# Substitutions in an antibody Fv designed against YgiN

The target was the bacterial quinol monooxygenase YgiN: MKDETKSSGVATTPSPGPTPDPAPSPGEHPHRGVRVSGRDGAEGPKAFYIHIEALPGKEDQVVRMLEDILGCVEEEPATGPWYAVRYSQTTFGIFEVFPDLAGRQAHVEGGGGDIFRDVERMNALLAYPAHVHRLDVLMSKEVFARR

The starting design was an antibody Fv: VH: QVQLQQSGAELVKPGASVKLSCKASGYDITKEATYWVKQRPGQGLEWIGEIIEDFGYTNFNEKFKSKATLTVDKSSSTAYMQLSSLTSEDSAVYYCTRGEYFDYWGQGTLVTVSA VL: DIQMTQSPASLSVSVGETVTITCRASENIYKELAWYQQKQGKSPQLLVYAASNLADGVPSRFSGSGSGTQYSLKINSLQSEDFGSYYCQHGARKYLTFGGGTKLEIK

The two are predicted to dock like this:
């Protein structure tokens, strides 16, 4: 690998990456709220994957946060598809797609972005910073046709 | 080849403001965190704050939260730090650096606050 | 917030010696620690990230180790270009903090 950028893909110097530490108590180990990684390629569809680890006992509040973000997304013509997903009791994610960088930037400037920029709220809900991964969409298949 | 080129030395009076620049080449400055670090003469390093422009994110050392303002201008590929209400305690070399582990540093800008 | 205690503050040594610089955090920083070298009149340069990973281009005589609250930078067989100041830094929490520095001088 010769790419010196922070873009992932080929690891020649293993990084600790987003591996979560043991889950702390709320407020015990304040964190930076959000971590943003990845690079954008030239042109084309863009995405985010956001890894979200809830503090124990805050899982329902994280689901409510995801519902609030969905409300913002439904008003965004350039955001979609959008999925909030749950991997385990405390581990969640968001996968979302945009037609281009401008669409993704509009999403970042919206209400969902305001939530992730609120460091105090992120510390109240999450064990670790929400990890936002910038992605290029290489290929996709429409799952459900609509008229 | 990543490079960070900082603006030249500043001689300013107490109470004034100064705006320091950090021009990035070899990468998209809006996508990476840019960090600012203070070093007083003969002293150690002190982190000021960070900015990720395309996410609208900033985070500051509490000591500098009311002292420093961070911005990025995408069209010129330049990060800026404005220091306000300068005192002699603000006389230092100021560095910009980037990345999660500060892998590239600017050459530093000397700010001298003198009556 | 996390305090970083770096020792020694200064060290006089000869070319060819082996030195160890230590950094202690006030709480667990989970190996989220970096080491920097700063030569007189120059910008800092990254030596080690994530406690033990050598940055690109750094000679193998440098090594980092540690976990929890205790971390070390070791320099085997000092060269004349290794004299200068060394700093640890954590990035594990909301604020980033540098250690107080170690000035490495020729005896």
């Amino acid at each position: 690998m010769k790419d010196e950028t922070k873009s992932s893909g080929v690891a020649t110097t293993p990084s600790p990456g987003p591996t979560p530490d043991p889950a702390p108590s709320p407020g015990e180990h304040p964190h930076r709220g959000v971590r943003v990684s990845g690079r954008d390629g030239a042109e084309g569809p863009k995405a985010f994957y956001i890894h979200i680890e809830a503090l124990p006992g805050k899982e329902d509040q994280v689901v409510r946060m995801l519902e609030d973000i969905l409300g913002c997304v439904e008003e965004e013509p350039a955001t979609g598809p959008w999925y909030a997903v749950r991997y385990s009791q405390t581990t969640f994610g968001i996968f979302e797609v945009f037609p281009d960088l401008a669409g993704r930037q509009a999403h970042v400037e919206g209400g969902g972005g305001d939530i992730f920029r609120d460091v105090e709220r992120m510390n109240a809900l999450l064990a670790y910073p929400a990890h936002v991964h910038r992605l290029d969409v290489l290929m996709s298949k429409e799952v459900f046709a609509r008229r | 080849q990543v490079q960070l080129q900082q603006s030249g030395a500043e001689l300013v009076k107490p109470g004034a403001s100064v705006k320091l620049s950090c021009k990035a080449s070899g990468y998209d400055i809006t996508k990476e965190a840019t960090y600012w670090v203070k070093q007083r003469p003969g002293q150690g390093l002190e982190w000021i704050g960070e900015i990720i422009e395309d996410f609208g994110y900033t985070n500051f050392n509490e000591k500098f939260k009311s002292k420093a303002t961070l911005t990025v201008d995408k069209s010129s590929s330049t990060a800026y730090m404005q220091l306000s209400s300068l005192t002699s305690e603000d006389s230092a070399v100021y560095y910009c650096t980037r990345g999660e582990y500060f892998d590239y540093w600017g050459q530093g800008t000397l700010v001298t606050v003198s009556a | 917030d996390i305090q970083m205690t770096q020792s020694p503050a200064s060290l006089s040594v000869s070319v060819g010696e082996t030195v160890t610089i230590t950094c202690r955090a006030s709480e667990n920083i989970y190996k989220e620690l970096a080491w920097y070298q700063q030569k007189q009149g120059k910008s800092p340069q990254l030596l080690v990230y994530a406690a033990s990973n050598l940055a690109d281009g750094v000679p193998s005589r440098f090594s980092g180790s540690g976990s929890g609250t205790q971390y070390s930078l070791k320099i085997n067989s000092l060269q004349s270009e290794d004299f200068g100041s060394y700093y640890c830094q954590h990035g594990a929490r909301k604020y980033l903090t540098f250690g107080g520095g170690t000035k490495l001088e020729i005896k």

Binder residues are marked HC (heavy chain) or LC (light chain), and unmarked residues belong to the target. Numbering is sequential along each chain and follows no antibody scheme. All structures and binding effects here are model predictions, and experiments might show something different.

The site had three parts. Strand residues V34, V36 and V132 joined helix residues V108 and F116 in a hydrophobic patch facing CDR-H2. Beside it lay the polar group D40, R104, Q105 and R134. A loop running from H29 to R32 met CDR-L3 and neighbouring residues of both chains.

## Step 1: HC G56L

HC G56, in CDR-H2, only grazed R117. Leucine here gave a better predicted binder, which became the current lead. The pose shifted, and the new side chain lay against V108, E109 and R117. Charged residues have nonpolar stems, so leucine probably found useful surface to bury on all three.

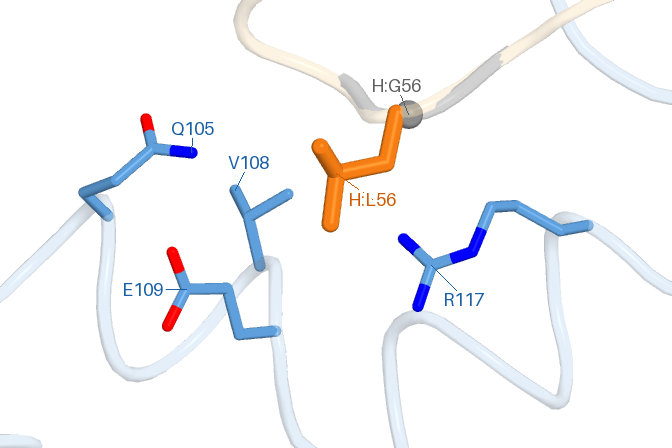
HC G56L near Q105, V108, E109 and R117, with the old side chain gray, the new one orange and target residues blue. The close-ups each come from a single predicted structure, whose polar contacts are dashed; a bond that most other predictions lack is treated as absent in the text.

## Step 2: LC Y30H

LC Y30, in CDR-L1, rested against D21. Histidine was predicted to boost binding and was carried forward. It made no consistent target contact in this model. As the pose moved, LC K94 picked up packing with V119, while HC Y35 lost its hydrogen bond to R32. The benefit may have been indirect, but the contacts do not settle its cause.

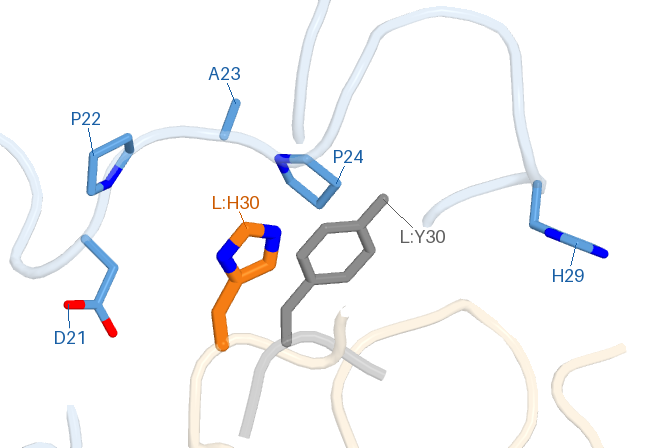
LC Y30H with D21, P22, A23, P24 and H29.

## Step 3: HC L56E

In the current lead, HC L56 leaned on E109 and R117. Exchanging it for glutamate brought a large predicted loss, and leucine stayed. The variant could not be placed confidently on the target. Although R117 offered a possible salt bridge, a carboxylate might have been repelled by E109 and would be costly to desolvate beside V108.

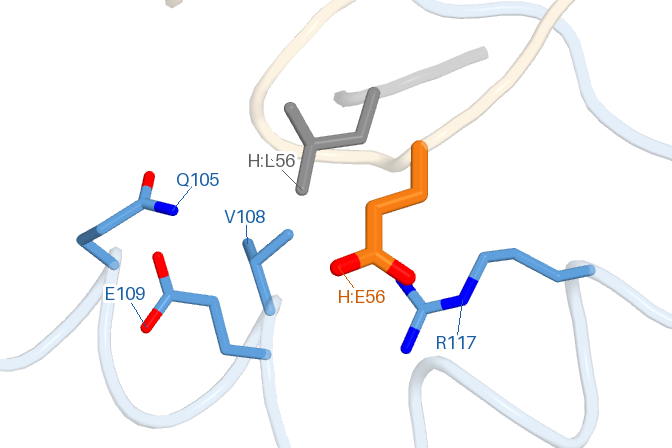
HC L56E with Q105, V108, E109 and R117.

## Step 4: HC I52V

HC I52, in CDR-H2, packed against V36. With valine, predicted binding was essentially unchanged, and the current lead was retained. In the shifted pose, the shorter side chain no longer packed against V36 and merely brushed R134. That packing therefore seemed to contribute little by itself.

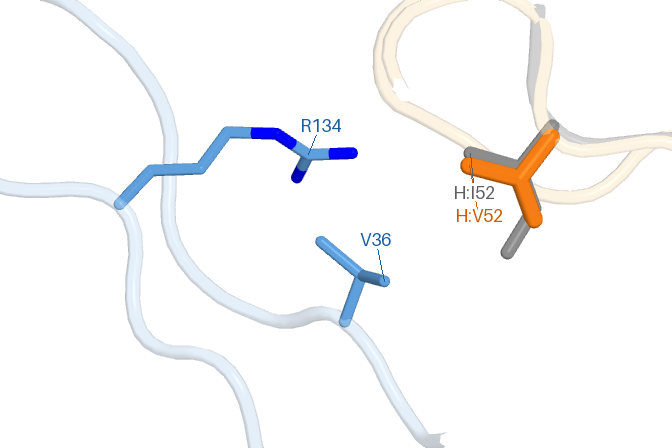
HC I52V with V36 and R134.

## Step 5: LC Y49T

The framework residue LC Y49 had no persistent contact with YgiN. Threonine had a neutral predicted effect and was not adopted. The pose moved, but threonine also stayed clear of the target, so removing the ring presumably cost the interface nothing.

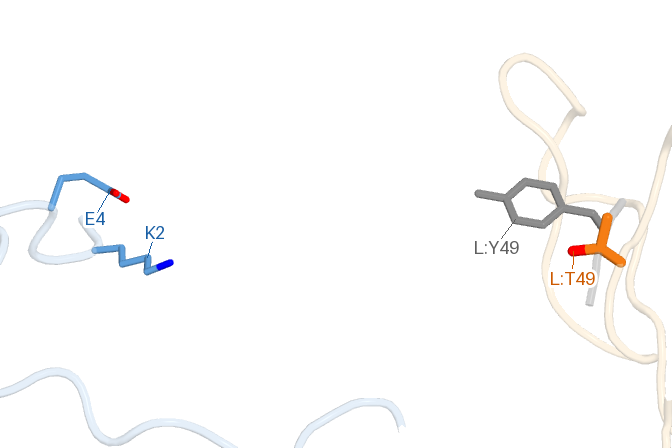
LC Y49T with K2 and E4.

## Step 6: HC F55Q

The ring of HC F55, in CDR-H2, sat among V34, V36, F48, V108, F116, R117 and V132, and its backbone hydrogen-bonded to R117. Glutamine made a far poorer predicted binder and was discarded. No reliable pose emerged. A polar amide would have few hydrogen-bond partners in this largely hydrophobic pocket and could not replace the ring's broad surface, which probably explains the loss.

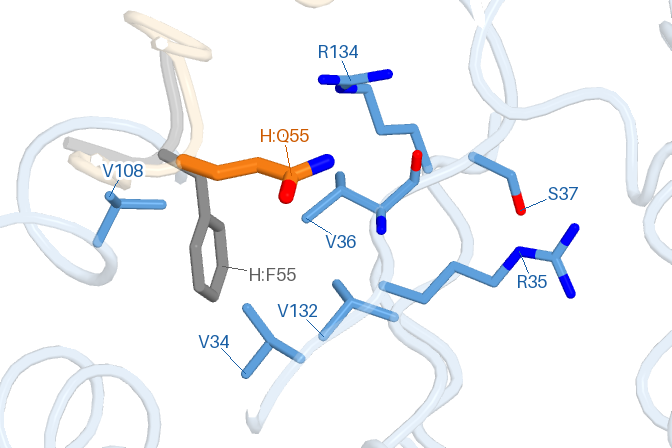
HC F55Q, laid onto the earlier design's pose, with V34, R35, V36, S37, V108, V132 and R134.

## Step 7: LC K94R

LC K94, in CDR-L3, touched P30, H31 and V119 and shared a backbone-to-backbone hydrogen bond with P30. Predicted binding improved with arginine, and this design became the current lead. Arginine preserved those interactions and added packing against R32, which LC L96 gave up as the pose adjusted. Since the charge stayed the same, the gain probably came from the longer reach and flat guanidinium group.

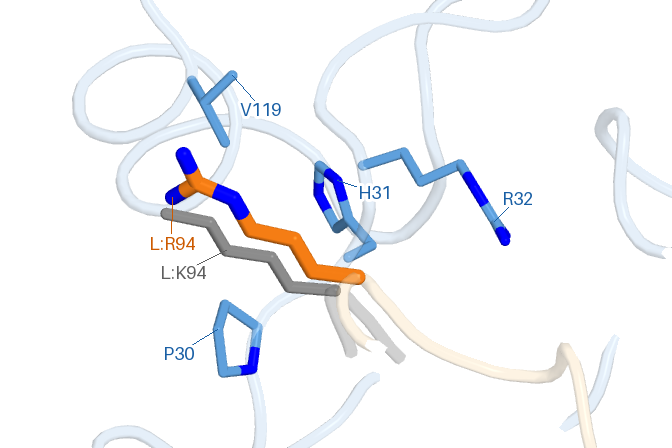
LC K94R with P30, H31, R32 and V119.

## Step 8: LC R94T

LC R94 now lay along P30, H31, R32 and V119, with its backbone bonded to P30. The predicted effect of threonine was strongly negative, so arginine remained. Threonine made only glancing contact with H31, R32 and Y128, and the P30 hydrogen bond disappeared. Neighbouring LC R93 lost its packing on H29 and P30 and its backbone bond to R32.

The shifted pose let LC Y95 reach P30 and restored the bond from HC Y35 to R32, apparently without compensating. A short, branched side chain seemed unable to hold CDR-L3 against the target loop as lysine and arginine had.

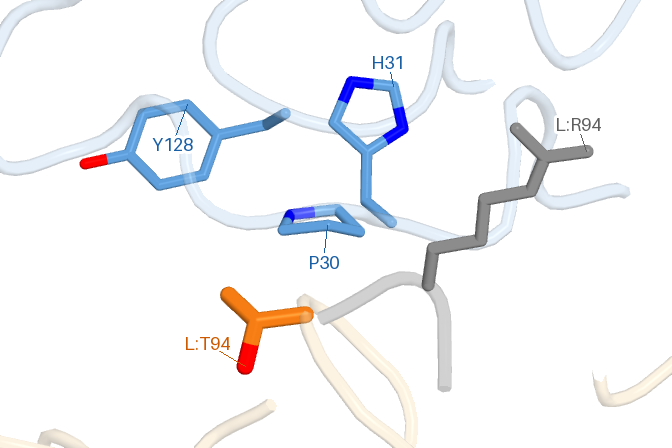
LC R94T, with the old binder laid onto the new pose, beside P30, H31 and Y128.

## Step 9: HC D54E

HC D54, in CDR-H2, formed a salt bridge with R134 and a backbone hydrogen bond to Q105, while lying near the like-charged D40. Glutamate was predicted to diminish binding and was not kept. It retained those interactions and even added a salt bridge to R104. However, the pose shifted: HC F55 lost V34 and F116, and HC K31 stopped packing against R134. The extra methylene may have displaced the loop, costing more in packing than the new ion pair returned.

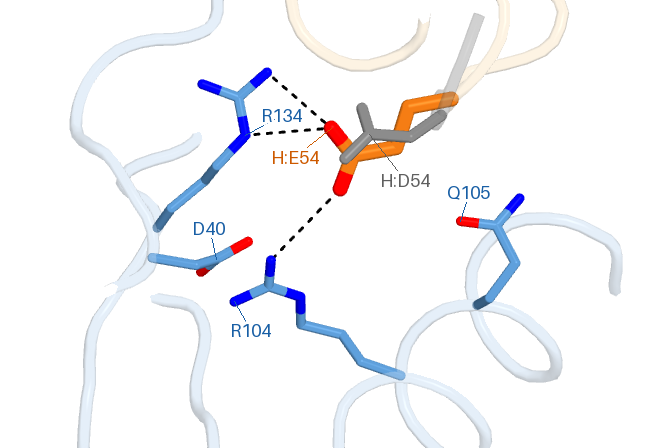
HC D54E with D40, R104, Q105 and R134.

## Step 10: LC L33E

LC L33, in CDR-L1, did not engage the target. Glutamate left predicted binding about where it was, and the current lead stood. Despite some movement of the pose, the new carboxylate found no lasting partner on YgiN, which likely explains why the charge mattered so little.

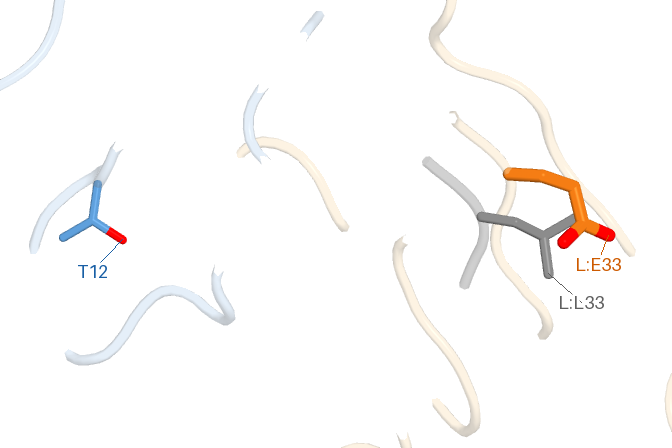
LC L33E with T12.

## Step 11: HC D54Y

HC D54, still paired with R134 and backbone-bonded to Q105, was next replaced by tyrosine. A large predicted loss followed, and aspartate was retained. Tyrosine packed against V36 and R134 and hydrogen-bonded to R134, but the salt bridge and the Q105 bond were gone. In the altered pose, HC K31 moved away from R104 and lost its packing and salt bridge with D40. HC E32 gained packing and a salt bridge with R39, and HC Y57 reached R117.

Together with glutamate, this suggested that both size and charge mattered. A longer acid disturbed the fit, and a bulky neutral ring also gave up the ion pair.

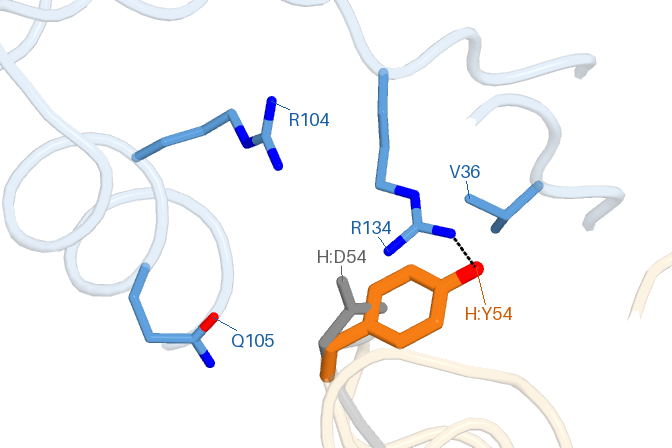
HC D54Y with V36, R104, Q105 and R134.

## Step 12: LC L33G

LC L33, out of contact with the target, was changed to glycine. There was no appreciable predicted gain or loss, and leucine stayed. The pose shifted, and glycine likewise made no stable contact. As with glutamate, the interface appeared indifferent to this position, although that says little about the stability of the Fv itself.

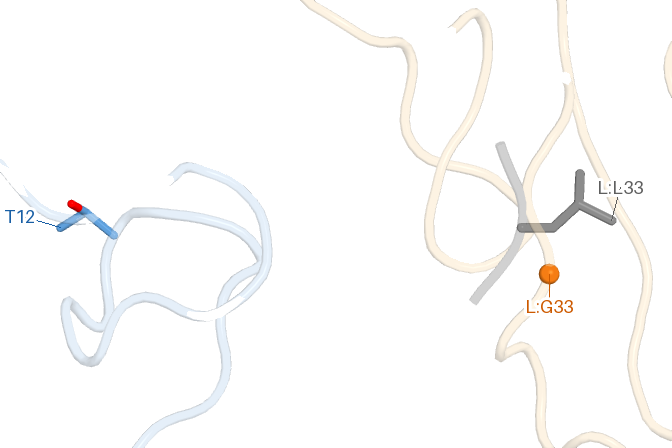
LC L33G with T12.

## Step 13: LC A34W

LC A34, in CDR-L1, had no regular partner on the target. Predicted binding was virtually unchanged with tryptophan, which was not carried forward. Even this large ring formed no sustained contact with YgiN. A shift in pose brought LC R93 against E28, with no evident benefit.

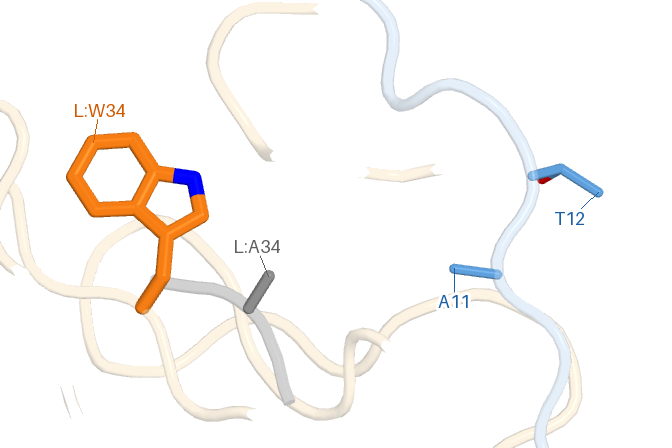
LC A34W with A11 and T12.

## Step 14: HC F55L

HC F55 filled the pocket formed by V34, V36, F48, V108, F116, R117 and V132. Leucine yielded a poorer predicted binder, so phenylalanine remained. Leucine kept the backbone bond to R117 but packed only against V36, and LC R93 lost P30 as the pose moved. The loss was smaller than with glutamine, suggesting that hydrophobicity helped but that filling the pocket took the larger ring.

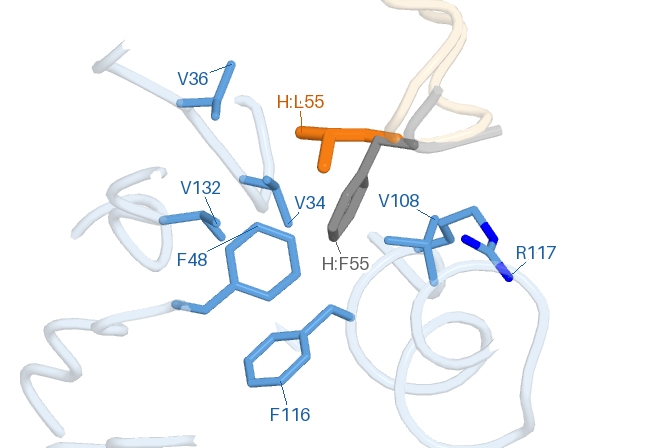
HC F55L with V34, V36, F48, V108, F116, R117 and V132.

## The resulting design

The best design overall came from step 7 and combined HC G56L, LC Y30H and LC K94R. It was a far better predicted binder than the starting Fv, and its interface was modelled with confidence.

Its sequence was: VH: QVQLQQSGAELVKPGASVKLSCKASGYDITKEATYWVKQRPGQGLEWIGEIIEDFLYTNFNEKFKSKATLTVDKSSSTAYMQLSSLTSEDSAVYYCTRGEYFDYWGQGTLVTVSA VL: DIQMTQSPASLSVSVGETVTITCRASENIHKELAWYQQKQGKSPQLLVYAASNLADGVPSRFSGSGSGTQYSLKINSLQSEDFGSYYCQHGARRYLTFGGGTKLEIK

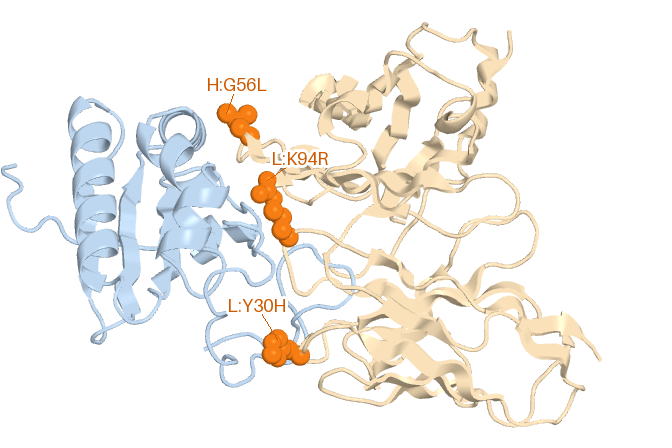
The whole final complex, with the target pale blue, the binder pale orange and side chains that differ from the start as orange spheres.

## What YgiN wants from a binder

The predictions favored three adjacent CDR-H2 residues with distinct roles: a short acid at HC 54 to pair with R134, an aromatic ring at HC 55 to fill the hydrophobic pocket, and leucine at HC 56 to lie against E109 and R117. At LC 94 they favored a long side chain, arginine over lysine, running along P30 to R32 and reaching V119. Histidine was preferred to tyrosine at LC 30 for unclear reasons, though it did touch D21 in the final model.

Salt bridges from HC K31 to D40, HC E50 to R32 and HC E100 to R35 supported the modelled interface but were not tested by substitution. The changes tried at HC 52, LC 33, LC 34 and LC 49 made little predicted difference.

The predictions argued against a larger residue at HC 54, a polar or smaller one at HC 55, an acid at HC 56 and a short side chain at LC 94. New salt bridges did not improve predicted binding when they came at the expense of the existing fit.